The target is the MxaH protein from Hyphomicrobium.

Target sequence: MLATLAVSTGCGDEAADDASSTSSTVVETGPSPHRLEWLKQTDAIAPEQWLASREAGRDLDLYDPSVGAMRRALDVAAARFRDQPRMIANRAVQLEEMLNEKNIDERAPAIIATLSEIPGQTRYVESFAALTQQYYNLRMEGLDRAQAVDALKRQNDPNQ

Starting minibinder sequence: MKKKVPLEKYAEAYFSFVLNALKAQGKKVSREEARKLYNKLAKKFKEEEGPEIEDPREMLSFLVMSFPGLSREELNELYDEFDKKVEEIEK

Computed backbone of the complex, before any changes:
Amino acid sequence: MLATLAVSTGCGDEAADDASSTSSTVVETGPSPHRLEWLKQTDAIAPEQWLASREAGRDLDLYDPSVGAMRRALDVAAARFRDQPRMIANRAVQLEEMLNEKNIDERAPAIIATLSEIPGQTRYVESFAALTQQYYNLRMEGLDRAQAVDALKRQNDPNQ
Amino acid sequence: MKKKVPLEKYAEAYFSFVLNALKAQGKKVSREEARKLYNKLAKKFKEEEGPEIEDPREMLSFLVMSFPGLSREELNELYDEFDKKVEEIEK
């Protein structure tokens, strides 16, 4: 190689060294984070890595600032809701897809941040999934994002 | 202590949630039709999440997205009823 061209070890151009050495890096791991449609319980990919990679359109490592920001947003949401970060991520992606089907372009990270702003109530809605459904209902009634959030905040105000 | 159990352990609680959610939506469905819907959703969940769960509410978070139009109060009541059924199952 070379192909060596490829390798100083000679001209066997083999791809062997090739490509086979480098080319197996992606395929040997599970699915690429940015290509996942759903984060399974058994996937080894962190929810923040998944969501941030989806937004970037490419796989991001755990030290990317976007992944760190997403981790902080998921931590806020997990403290606010009775759902695990993975479930929050899956529901946010599901809401994004439902909204996109109705020509409303909102992204899962923004959905998570937006719904985390809504204070909890002692008796009502405690899960992220339930709140995503309520947000969807209001958007389908014609409210824009700010109007829907404001409506949910008024419903949740414990001093009113 | 993270203990995974088969989804089927809580099947009656999940089915009851689906049936009650359909009723809360004002739908007139037979118990048999509700069971068919639950079986379809459970199959999809198992294909995506696997046959075991750590927290019974994982399936519930998946199910709730199939029942639009419920008020926050209705959903909280369904969640509370689900939790009671899980507690009965775990005794």

All structures and binding changes described here are computed predictions, not experimental observations.

## Variant 1: Asn76→Lys

Asn76, in the binder's fourth helix, rests against target Tyr124. What is the net effect on binding when the starting design receives Asn76→Lys?

Result: Essentially none is predicted, so the starting design stays. Lysine also lies against Tyr124, suggesting that either side chain can supply this contact.

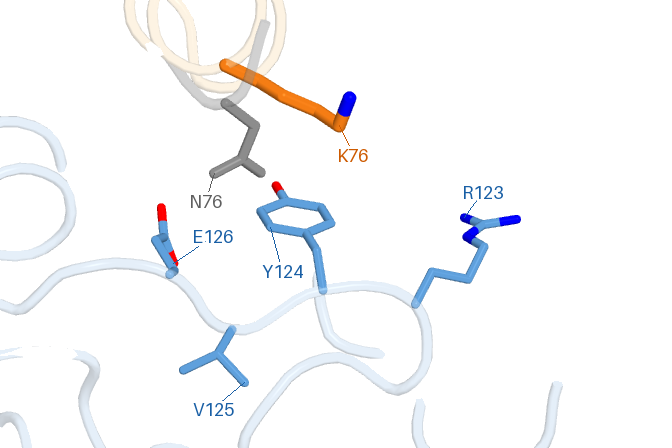
Asn76→Lys beside target Arg123, Tyr124, Val125 and Glu126, with the old side chain gray, the new one orange and target residues blue. Only one of the repeated predictions is pictured each time, with dashes for its possible hydrogen bonds; a bond that most other predictions lack is treated as absent in the text.

## Variant 2: Pro51→Asp

Pro51, in the loop after the binder's second helix, has no lasting target contact. Does Pro51→Asp bind better or worse than the starting design?

Result: Better, by prediction, and it becomes the best design so far. Asp51 makes no steady contact either, but binder Glu47 gains a backbone hydrogen bond to target Gln41, and binder Glu48 bonds to target Arg86 and Asn90. Removing the rigid proline may let this stretch settle against the target, although binder Glu58 loses its salt bridge to Arg86.

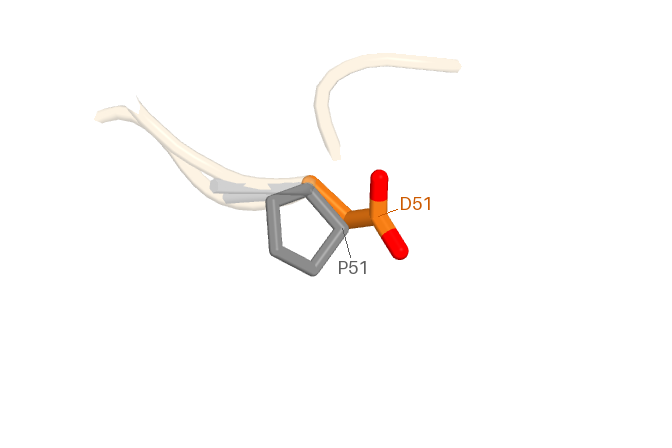
Pro51→Asp, with the old binder overlaid on the new pose and no target residue near enough to draw.

## Variant 3: Glu49→Ile

Glu49, in the binder's second helix, forms a salt bridge with target Arg86 and touches target Met87. How does binding shift, if at all, with Glu49→Ile?

Result: Predicted binding shifts downward from the best design so far. The binder repositions, Ile49 meets target Trp38, and the new Glu47 and Glu48 hydrogen bonds disappear. A likely cause is that isoleucine cannot pair with arginine's positive charge.

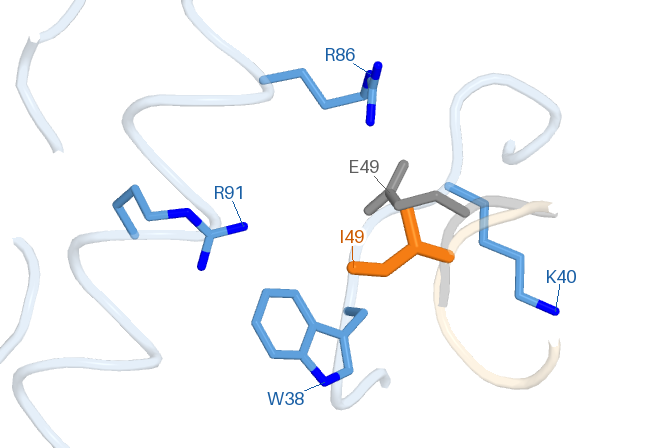
Glu49→Ile near target Trp38, Lys40, Arg86 and Arg91, with the old binder overlaid on the new pose.

## Variant 4: Ala11→Asp

Ala11, in the binder's first helix, makes no regular target contact. What is the net effect of adding Ala11→Asp to the best design so far?

Result: A net loss in predicted binding. Asp11 also stays off the target, yet the binder moves and loses hydrogen bonds from Glu47 and Glu48. No direct contact explains this; the added charge may disturb the binder's own fold.

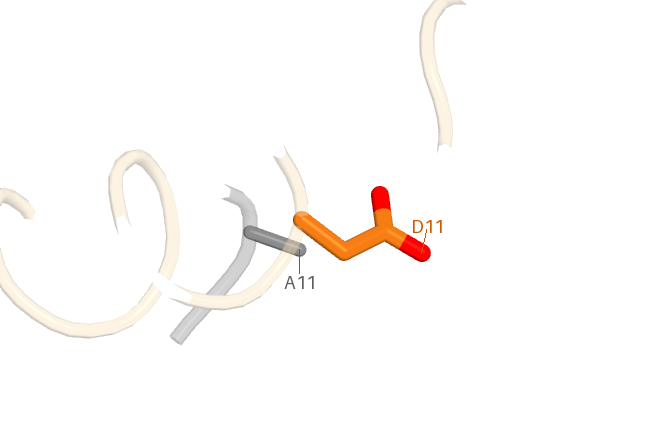
Ala11→Asp, with no target residue close enough to show.

## Variant 5: Met65→Thr

Met65, in the binder's third helix, lies against target Gln94 and Ala129. Would Met65→Thr bind better or worse than the best design so far?

Result: Worse; computed binding drops. In a shifted pose, Thr65 touches target Arg91 and Gln94 but no longer Ala129. A short, branched, polar side chain probably fills this space less well than flexible methionine.

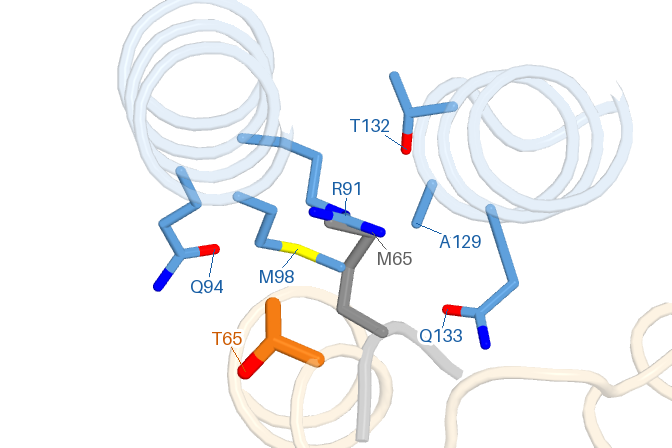
Met65→Thr among target Arg91, Gln94, Met98, Ala129, Thr132 and Gln133.

## Variant 6: Glu47→Phe

Glu47, in the binder's second helix, leans on target Trp38 and bonds backbone to backbone with target Gln41. Which way, if any, does Glu47→Phe move binding?

Result: Downward, in the prediction. Phe47 holds no steady contact, and as the binder moves, its Glu48 lets go of target Trp38, Arg86 and Asn90. Even a backbone bond seems to depend on the side chain allowing the right approach.

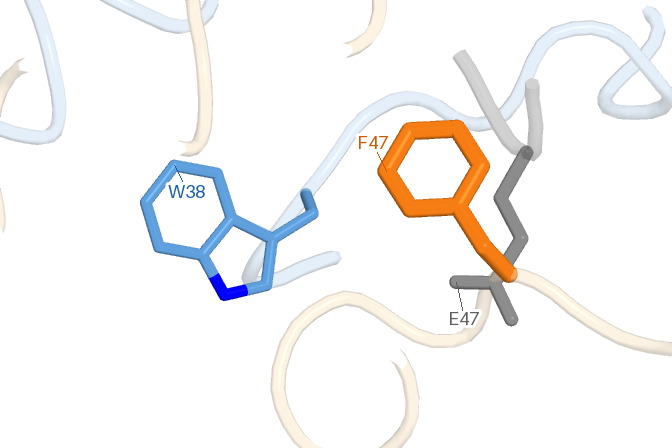
Glu47→Phe beside target Trp38.

## Variant 7: Asp80→Glu

Asp80, in the binder's fourth helix, only grazes target Tyr124. What is the net effect of Asp80→Glu?

Result: A net loss in modelled binding. Glu80 has no stable target contact. Binder Tyr79 gains a hydrogen bond to target Ser127, but binder Glu47 and Glu48 lose bonds. The contacts do not explain how so mild a substitution acts at that distance.

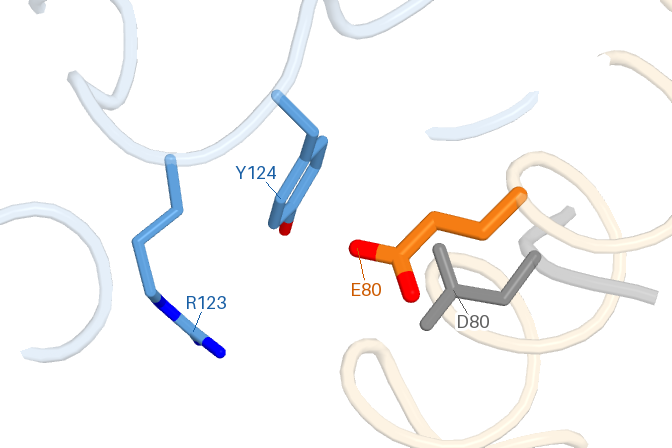
Asp80→Glu near target Arg123 and Tyr124.

## Variant 8: Gly50→Lys

Gly50, just past the binder's second helix, brushes target Gln41. Does Gly50→Lys bind better or worse than the best design so far?

Result: Far worse, by prediction, with no reliable placement from which to read contacts. Glycine may permit a backbone turn, or a close approach to the target, that lysine cannot.

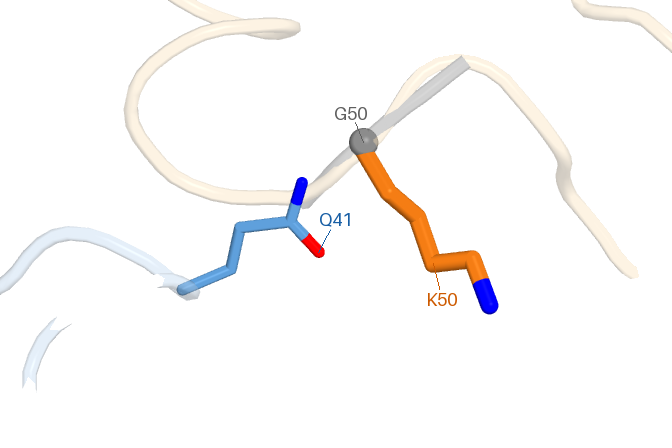
Gly50→Lys near target Gln41, with the variant superimposed on the earlier design's pose.

## Variant 9: Lys44→Met

Lys44, in the binder's second helix, sits against target Trp38. How does binding shift, if at all, with Lys44→Met?

Result: It is predicted to fall. The binder changes position, and neither Met44 nor binder Glu48 keeps contact with Trp38. Methionine has similar length but no charge, which suggests that attraction between a cation and the aromatic ring matters here.

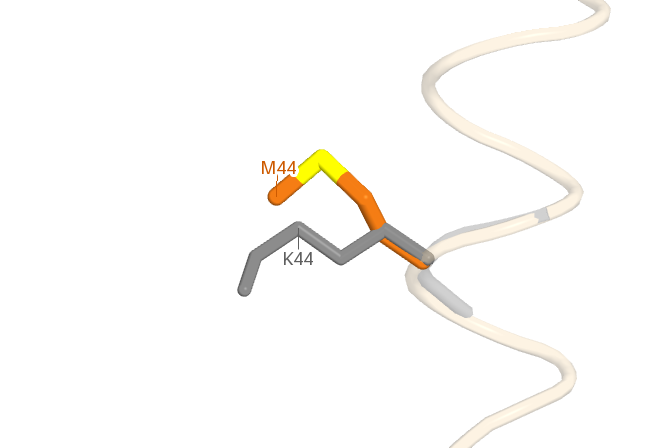
Lys44→Met, with the old binder overlaid on the new pose and no target residue within drawing range.

## Variant 10: Glu47→Ile

Binder Glu47 still touches target Trp38 and bonds to the backbone of target Gln41. What is the net effect of Glu47→Ile?

Result: A large net loss is predicted, and the binder finds no dependable pose. Like phenylalanine, isoleucine is hydrophobic, so this position may prefer a polar residue. Branching next to the backbone could further strain the helix.

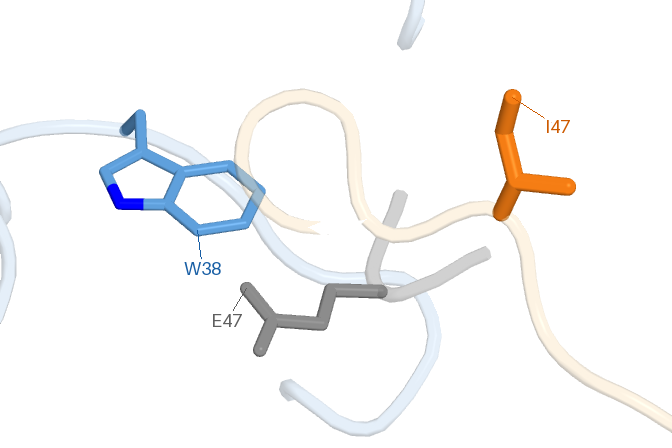
Glu47→Ile near target Trp38, with the variant superimposed on the earlier design's pose.

## Variant 11: Gly69→Leu

Gly69, in the loop before the binder's fourth helix, hydrogen-bonds through its backbone to target Asn137. Would Gly69→Leu bind better or worse?

Result: Worse; expected binding drops. Leu69 loses that bond and only skims target Gln133 and Asn137, while the binder shifts and loses bonds from Glu47 and Glu48. The loop may need glycine's small size or flexibility to lie close.

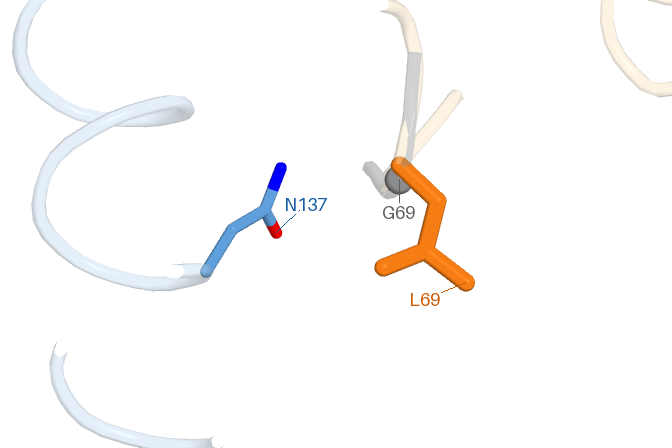
Gly69→Leu beside target Asn137.

## Variant 12: Lys44→Arg

The best design so far carries only Pro51→Asp, and its Lys44 contacts target Trp38. Does binding shift with Lys44→Arg?

Result: Predicted binding shifts upward, and the mutation is kept. Arg44 maintains the Trp38 contact despite lying near the target's similarly charged Arg91. Its flat, positive end may suit the tryptophan ring, consistent with the loss for neutral methionine.

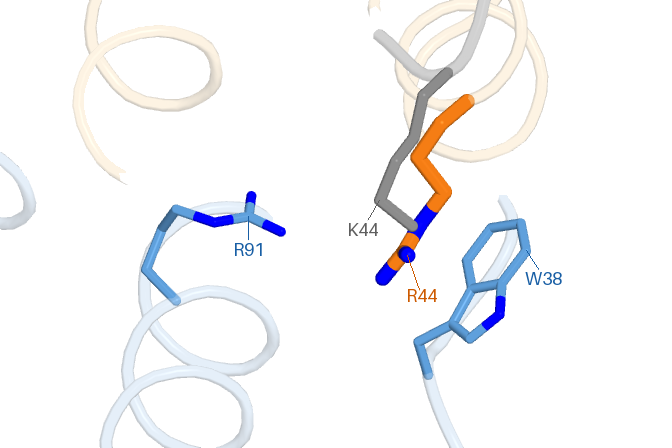
Lys44→Arg with target Trp38 and Arg91.

## Variant 13: Phe62→Leu

Phe62, in the binder's third helix, presses against target Met87 and Arg91. What is the net effect of adding Phe62→Leu to the best design so far?

Result: A net gain in predicted binding, so leucine is carried forward. Leu62 retains only the Arg91 contact; binder Glu47 now reaches target Lys40, while binder Asn76 leaves target Tyr124. A smaller nonpolar side chain may let the helix seat more comfortably.

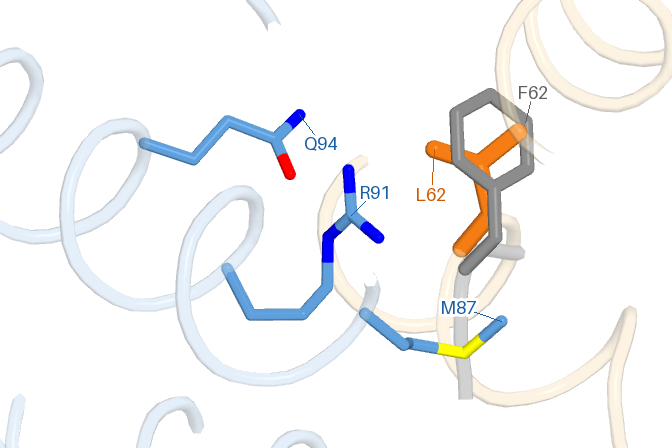
Phe62→Leu near target Met87, Arg91 and Gln94.

## Variant 14: Ser61→Asp

Ser61, in the binder's third helix, hydrogen-bonds to target Asp83 and touches target Met87. Does Ser61→Asp bind better or worse than the best design so far?

Result: Better; computed binding improves, and the mutation stays. Asp61 hydrogen-bonds to target Ser127 and meets target Ala129, while binder Arg72 gains contacts with target Tyr124, Gln134 and Gln155. These gains apparently outweigh placing a negative charge near target Asp83.

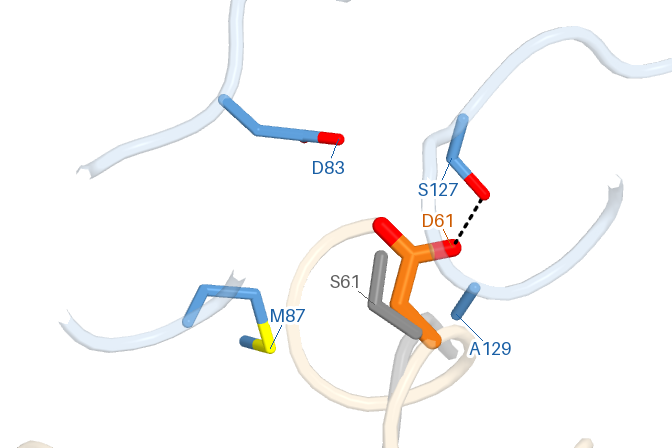
Ser61→Asp among target Asp83, Met87, Ser127 and Ala129.

## Variant 15: Phe67→Leu

Phe67, in the loop after the binder's third helix, makes a backbone hydrogen bond to target Gln133. How does binding shift, if at all, with Phe67→Leu?

Result: Modelled binding shifts downward. The bond survives, but binder Val64 loses its contact with target Ala129, and binder Arg72 and Glu73 lose interactions with target Tyr124. The phenylalanine ring may brace this part of the binder from within.

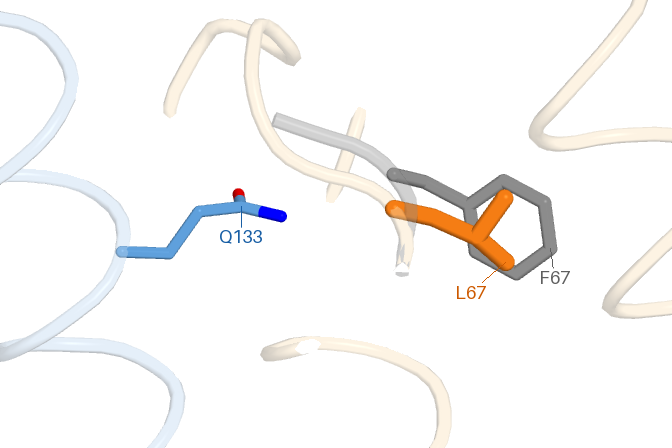
Phe67→Leu beside target Gln133.

## Variant 16: Leu62→His

Binder Leu62 rests against target Arg91. What is the net effect of Leu62→His?

Result: A large net loss in predicted binding. His62 scarcely reaches Arg91, the pose changes, and hydrogen bonds to target Asn90 and Tyr124 break. A polar ring probably suits the hydrocarbon stem of Arg91 less well than leucine or phenylalanine does.

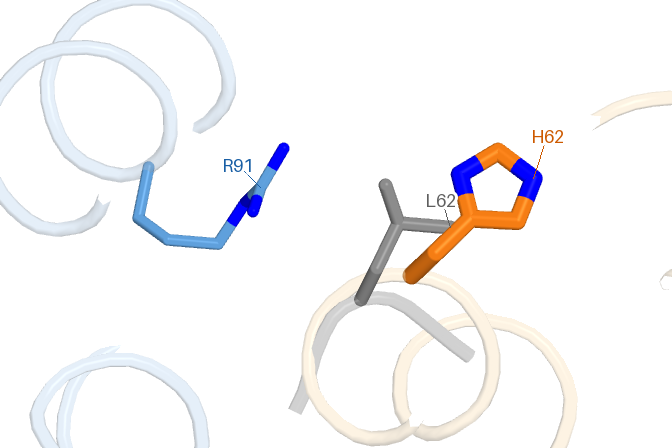
Leu62→His beside target Arg91.

## Variant 17: Glu73→Ala

Glu73, in the binder's fourth helix, lies against target Tyr124 and hydrogen-bonds to it. Would Glu73→Ala bind better or worse than the best design so far?

Result: Worse, by prediction. Ala73 makes no steady contact, and binder Arg72 and Asn76 also lose interactions nearby. Glutamate's reach and hydrogen bonding likely help hold this helix against the target's loop.

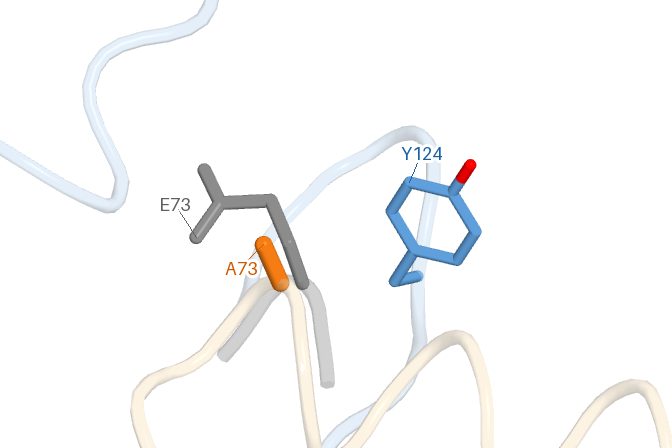
Glu73→Ala beside target Tyr124.

## Variant 18: Met65→Phe

Binder Met65 now touches target Arg91, Gln94 and Ala129. Which way, if any, does binding move with Met65→Phe?

Result: It is predicted to decline, so methionine stays. Phe65 keeps those contacts and adds target Leu95, Met98 and Thr132, so contacts alone do not explain the loss. Since threonine also fares worse, the site may favor a long, adaptable side chain.

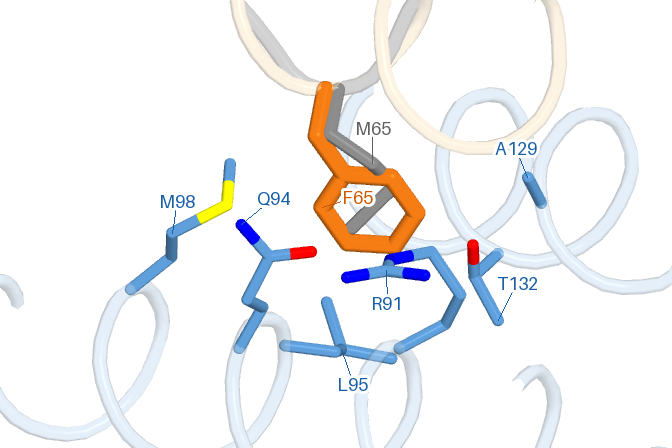
Met65→Phe among target Arg91, Gln94, Leu95, Met98, Ala129 and Thr132.

## The resulting design

The best design overall combines Lys44→Arg, Pro51→Asp, Ser61→Asp and Phe62→Leu. It is predicted to bind far better than the starting design, with a confidently modelled interface.

Final sequence: MKKKVPLEKYAEAYFSFVLNALKAQGKKVSREEARKLYNKLAKRFKEEEGDEIEDPREMLDLLVMSFPGLSREELNELYDEFDKKVEEIEK

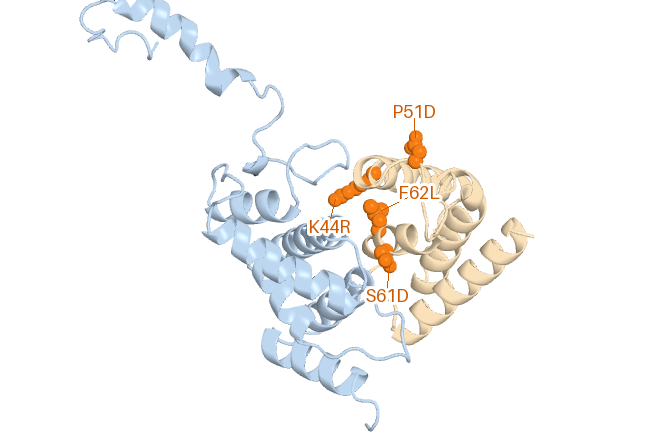
The whole final complex, with the target pale blue, the binder pale orange and side chains that differ from the start as orange spheres.

## What this target wants from a binder

In the binder's second helix, the predictions favor a positive residue at 44, preferably arginine, against target Trp38, and glutamates at 47 to 49 engaging target Gln41, Arg86, Asn90 and Arg91. Many variants with weaker predicted binding lose hydrogen bonds here. The following loop does best with Gly50 and with aspartate rather than proline at 51.

In the third helix, they favor aspartate at 61 to bond with target Ser127, compact nonpolar leucine at 62 against target Arg91, and flexible methionine at 65 reaching target Gln94 and Ala129. Beyond it, the backbone of binder Phe67, Gly69 and Leu70 bonds to target Gln133, Gln134 and Asn137, while the binder's polar Arg72, Glu73 and Asn76 gather around target Tyr124.

The predictions argue against hydrophobic replacements at binder positions 44, 47 and 49, bulky residues in place of Gly50 or Gly69, histidine at 62, threonine or phenylalanine at 65, and trimming Phe67 or Glu73. They also favor keeping binder Ala11 and Asp80, although these have little or no contact with the target.